Q: A glycine just after two prolines offers its bare backbone at this site, with arginines nearby. The target is a RelE/ParE family toxin from a type II toxin-antitoxin system of Phenylobacterium sp.

Its sequence: MVRSVSRYSEIVILSWGNDDAKAVFEGRSPRAVPTMILKRARRILAQLNAAAVIGDMGSPPGNMLHKLKGTNTWAVRVNEQHRVTLQWTDEGPEEVRLGDYH

The starting 89-residue minibinder: MDEEFLEFIERQLAEFYKQYMELFRALKKGLISFDDFMEFDDAYYDVKDAVADYEEEGTEETRRAVLEAMEEARRVYEKYIAKARKAAQ

Predicted structure:
């Protein structure tokens, strides 16, 4: 029986669309990201890293998963102002961004 | 591992999911704000995280952390379900 704990899951985030998303995923607290959303943003990014299909991000429904009309970009709501956005590919999520979307 | 506590956890997680869906429906009706709902979402996942820690370690400290997280989730739920009910009058 192999007892090693692998940090490498089968589905991983393939690329980052901005530094803030990467920093939050890695447990850092970038200045541009309000402290009050860090816990939830990390959770959403962890969920995305573990997702087998994009539909997994629609459970729980509070993520408000939706595809941006006319694009290949999906969005998950962090709070009133902040979103995680990504492009879902056959190999997994790419261009993952955390940002303020007004 | 305390089997009665694990059964209690299972029942409580089912109840918290029902509360999650109640508050989500209240949000969709405009009875609470998205930030209100997010406070419960955070508390709900804090319970799940505490349960995962208890299942991994099984200590009195992790057991207490589960109970404390549940108490906080109940407090947040009661706050926002009361707000939703008042707004619906």

How do they meet?

A: All structures and binding effects here are a prediction model's plausible guesses, not measurements. The binder's first helix covers that glycine, G62, and the target's P60, P61 and M64. Its second helix faces the target's K39, R40, R43 and the stretch from R77 to E80.

Q: On the binder's second helix, M38 rests against target R40 and N79. Is M38→Y predicted to give a better binder?

A: No, a comparable one. The tyrosine adds contact with target R77 and a hydrogen bond to G62's backbone, but binder F34 loses N79, perhaps offsetting the gain.

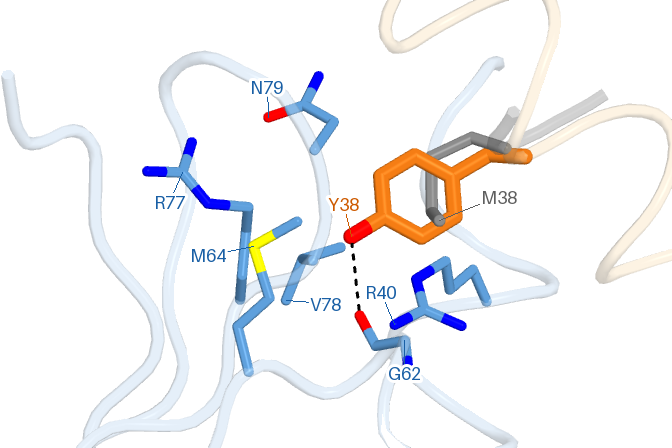
M38→Y near target R40, G62, R77 and N79, with the old side chain gray, the new orange and target residues blue. Dashes in these pictures mark polar contacts in a single prediction; a bond that most other predictions lack is treated as absent in the text.

Q: Binder L27, on the first helix, touches target M64. Is L27→F good or bad for binding?

A: Neither, by prediction. Phenylalanine also meets M64, apparently doing the same job, while binder D35 gains contact with target E80.

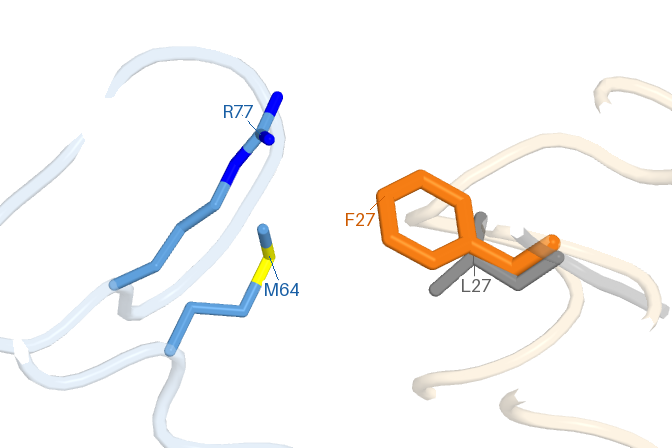
L27→F beside target M64 and R77.

Q: Binder Y20 covers target P60 and P61 and hydrogen-bonds to G62. F34 meets target M64, R77, N79 and E80, and D35 grazes the latter two. Do Y20→R, F34→K and D35→E improve things?

A: It appears not; predicted binding is far worse, with no reliable placement. Replacing aromatic rings with positive charges near a basic surface may be why.

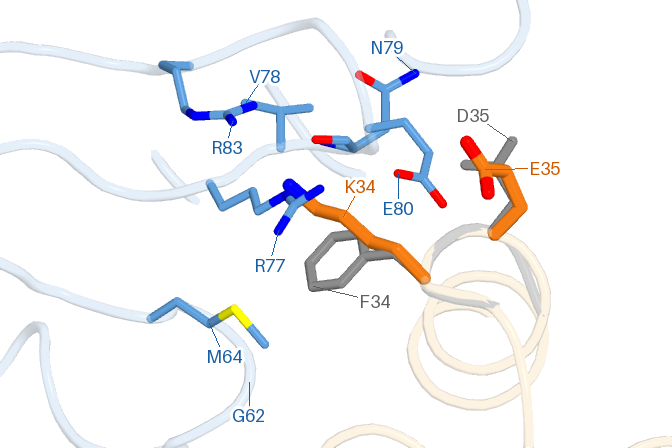
F34→K and D35→E overlaid on the earlier pose, near target M64, R77 and E80.

Q: Binder S33, in a loop, just brushes target E80. Is the S33→H candidate predicted better?

A: No, about the same. Histidine finds no lasting partner, so this position seems peripheral.

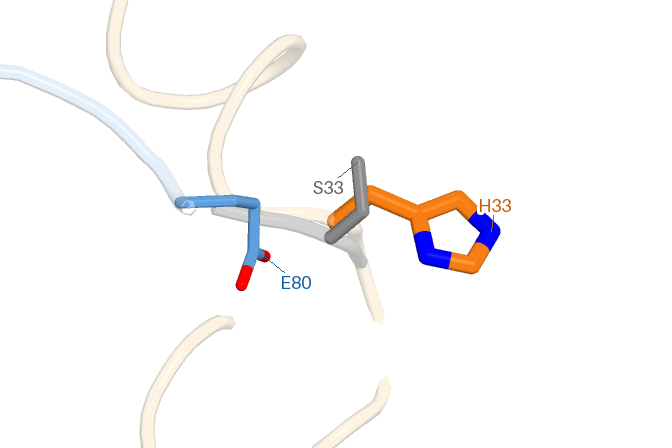
S33→H beside target E80.

Q: Binder D42 and D46 form salt bridges with target R43 and K39, respectively. Good or bad: D42→N and D46→F, plus Y20→R over the prolines?

A: Bad, by a wide predicted margin. The model cannot place this candidate confidently, and no single swap can be blamed.

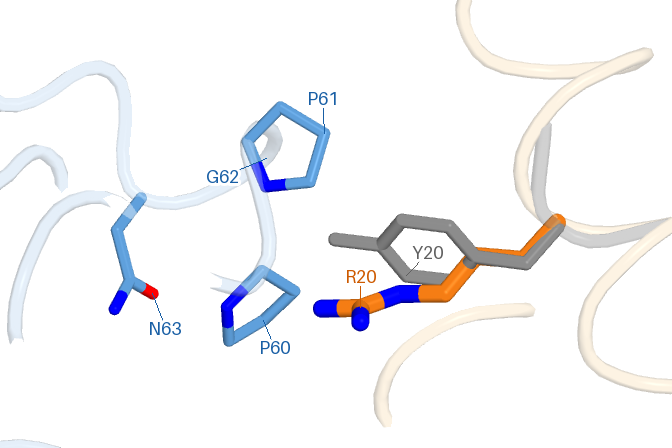
Y20→R overlaid on the earlier pose, near target P60, P61 and G62.

Q: Binder Y45 lies against target R43 and P60. Does Y45→L help, with Y20→I at the prolines and D42→A opposite R43?

A: Apparently not; modelled binding falls sharply and the docking is uncertain. Every candidate lacking Y20 has fared this way, which suggests its ring matters without isolating it.

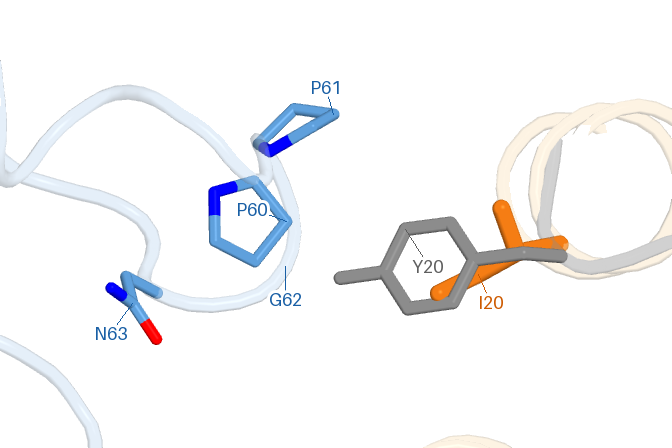
Y20→I overlaid on the earlier pose, near target P60, P61 and G62.

Q: Binder F24 covers target P61 and G62, while D41 pairs with target R40 and R43. Are F24→T and D41→Q, with F34→I beside target R77, predicted better?

A: No, far worse, with no dependable pose. Lost ring packing and lost charge pairing could both contribute.

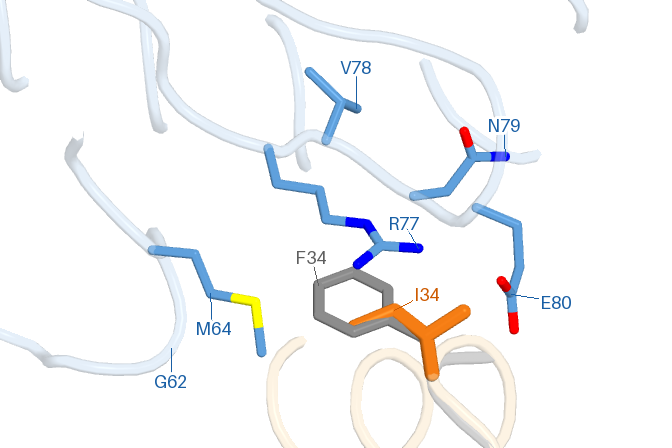
F34→I overlaid on the earlier pose, near target M64, R77 and N79.

Q: Good or bad: D42→N alone, at the salt bridge to target R43?

A: Good, with a large predicted gain, making this the running best. Asparagine hydrogen-bonds to R43 and leans on target K39, while binder D35 and M38 reach target M36. The helix may settle more favorably, though the contacts don't fully explain why giving up a salt bridge helps so much.

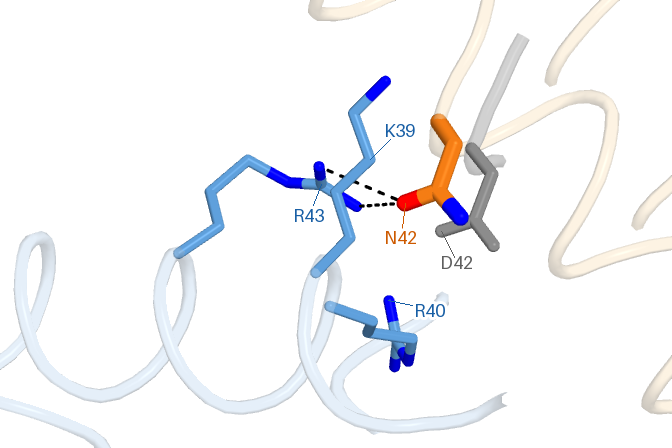
D42→N among target K39, R40 and R43.

Q: Binder F24 now touches target P61, G62 and M64; F34 touches target R40, M64 and R77 through N79; D35 touches target M36. Do F24→A, F34→V and D35→E improve it?

A: It appears not; expected binding is much worse. No clear arrangement emerges, plausibly because small side chains leave both rings' spaces unfilled.

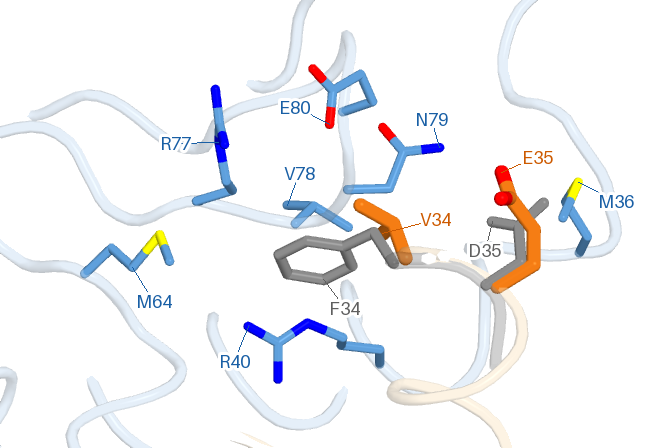
F34→V and D35→E overlaid on the earlier pose, near target M36, R40 and R77.

Q: Binder F37 sits on target G62, and M38 on target M36, I37 and R40. Are F37→L and M38→E, with F34→L beside target R77, predicted better?

A: No, far worse, and the binder's position is unresolved. Leucines may be poor substitutes for flat rings, but the glutamate could also be responsible.

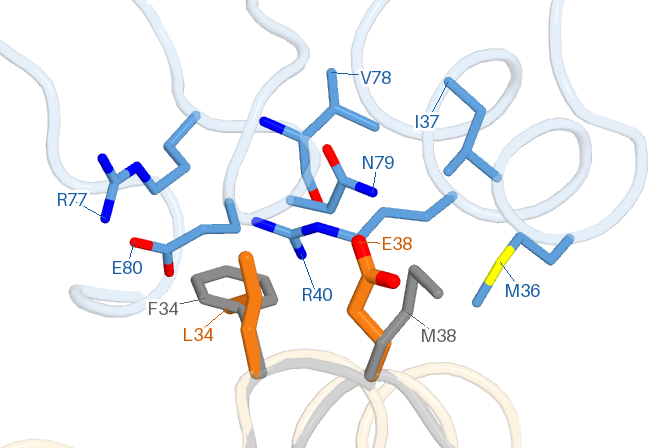
F34→L and M38→E overlaid on the earlier pose, near target M36, R40 and R77.

Q: Good or bad: M21→V where the binder touches target P61, M38→W against target M36 and R40, and Y45→V against target R43 and P60?

A: Bad; the prediction drops steeply, leaving no trustworthy contacts. Valine is short and suits helices poorly, and tryptophan may crowd the interface.

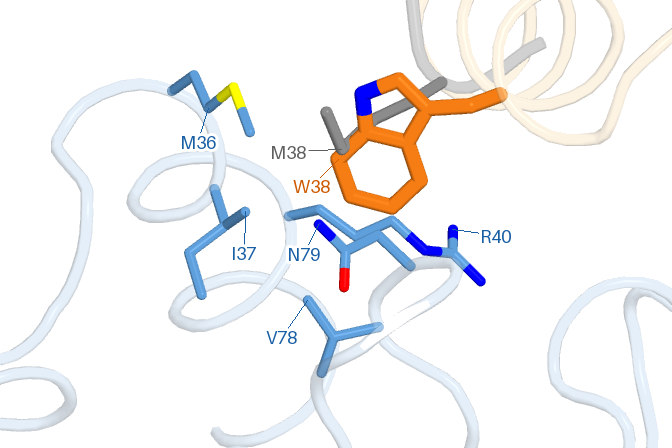
M38→W near target M36, I37 and R40.

Q: Is the binder improved by that same M38→W, with F24→L over target G62 and D41→Y at the bridges to target R40 and R43?

A: Seemingly not; computed binding is far worse, without a convincing fit. Added bulk and lost salt bridges are possible causes.

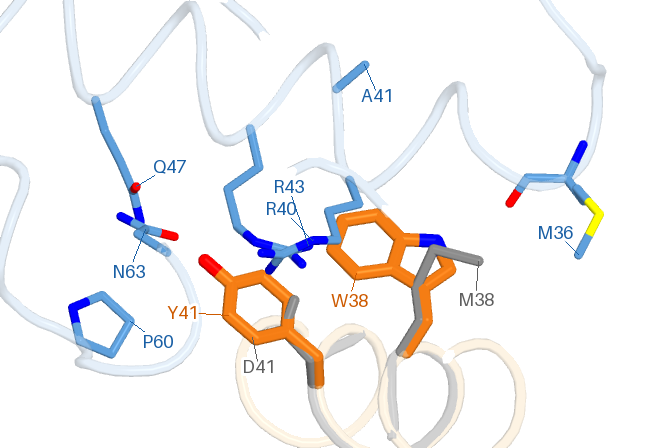
M38→W and D41→Y overlaid on the earlier pose, near target M36, R40 and R43.

Q: Is F24→E alone, at the ring covering target P61, G62 and M64, predicted better?

A: No, far worse. Glutamate hardly reaches those residues, and binder Y20 loses its P61 contact and G62 hydrogen bond. The phenylalanine probably both covers this nonpolar patch and steadies Y20.

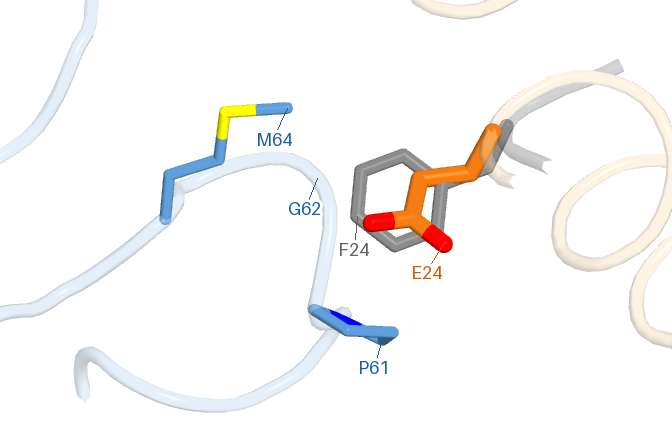
F24→E beside target P61, G62 and M64.

Q: Good or bad: F34→Q, where the ring meets target R40, M64 and R77 through N79?

A: Bad, as predicted binding worsens. Glutamine keeps R77 and N79 and adds a backbone hydrogen bond with target E80, but loses R40, M64 and V78. A neutral amide apparently cannot repay the lost packing.

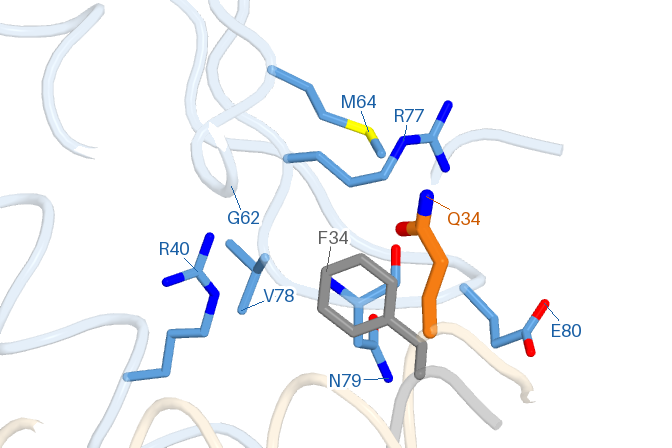
F34→Q near target M64, R77, N79 and E80.

Q: Does F34→D at that same spot improve the binder, with M38→Y against target M36, I37 and R40, and Y45→M against target R43 and P60?

A: It appears so; this candidate is predicted better and becomes the running best. D34 forms a salt bridge with target R77 and hydrogen-bonds to E80's backbone. Y38 bonds to target G62's backbone, and M45 keeps the old partners. Binder D46 and D49 gain bridges to target R43 as D41 loses its own. Charge pairing may compensate for the missing ring at 34, but the credit belongs to the set.

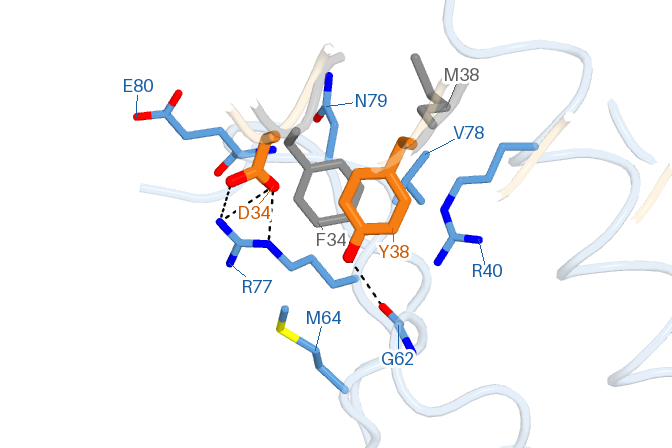
M38→Y and F34→D near target R40, G62, R77 and E80.

Q: Binder F37 and Y38 both contact target G62, and D49 pairs with target R43. Are F37→L, Y38→L and D49→P predicted better?

A: No, far worse, with no settled pose. Leucine cannot supply the tyrosine's hydrogen bond, and proline probably disturbs the helix.

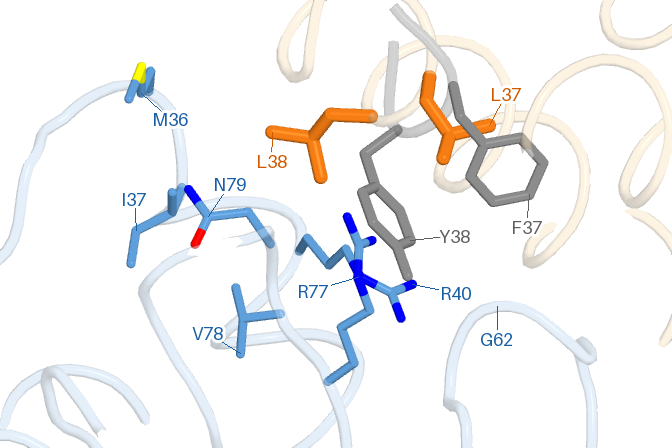
Y38→L and F37→L near target R40, G62 and R77.

Q: Besides bonding to G62, binder Y38 lies against target R40, R77 and N79. Good or bad: Y38→R?

A: Bad, with a large predicted loss. Arginine keeps the G62 bond but brings positive charge close to R40 and R77, so repulsion is the likely cause.

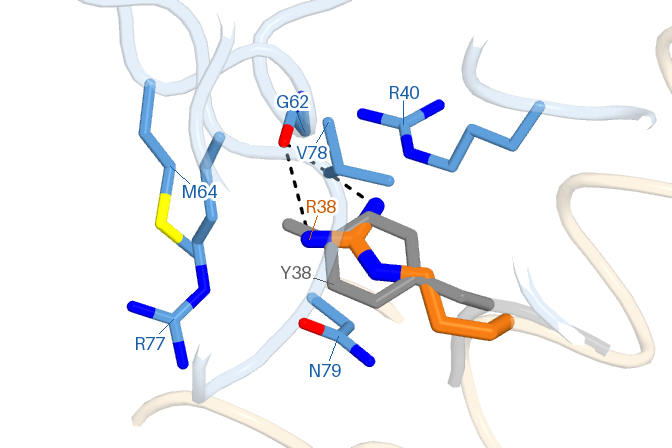
Y38→R near target R40, G62 and R77.

Q: Binder I32, in a loop, has no persistent target contact. Does I32→L improve things?

A: It appears so; predicted binding improves, and the swap is kept. Leucine has no steady partner either. Binder D34 gains target N79 and N42 regains target K39, while Y38 loses target R77. A shift in the loop is possible, but no direct contact explains the gain.

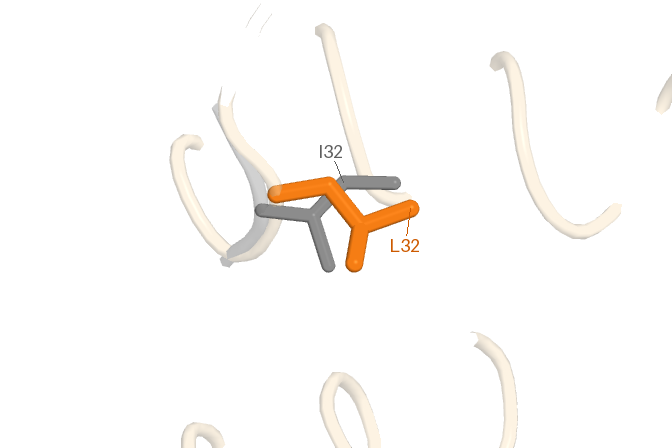
I32→L, with no target residue near enough to draw.

Q: Which candidate is best overall?

A: The one carrying I32→L, F34→D, M38→Y, D42→N and Y45→M. It is predicted to bind far better than the start, with a confidently modelled interface.

Its sequence: MDEEFLEFIERQLAEFYKQYMELFRALKKGLLSDDDFYEFDNAYMDVKDAVADYEEEGTEETRRAVLEAMEEARRVYEKYIAKARKAAQ

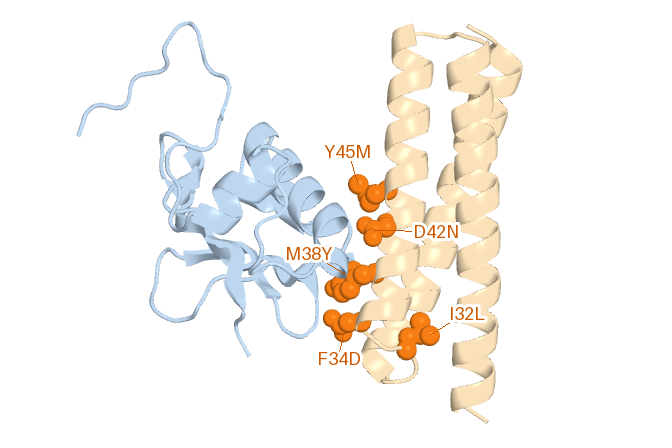
The final complex, with the target pale blue, the binder pale orange and changed side chains as orange spheres.

Q: What does this target want from a binder?

A: The predictions favor a nonpolar cover over the target's P60, P61, G62 and M64, supplied by binder Y20, M21, F24 and F37, with tyrosines at 20 and 38 hydrogen-bonding to the glycine's backbone. Around it, they favor binder acids facing target bases: D34 with R77, D41 with R40, D46 with K39 and R43, and D49 with R43. Yet binder position 42 does better with neutral asparagine, and loop position 32 with leucine. D34, Y38 and M45 show a benefit only as a group.

The things to avoid on the binder are glutamate at 24, arginine at 38 and glutamine at 34. Shrinking several interface rings at once is risky unless new interactions replace them.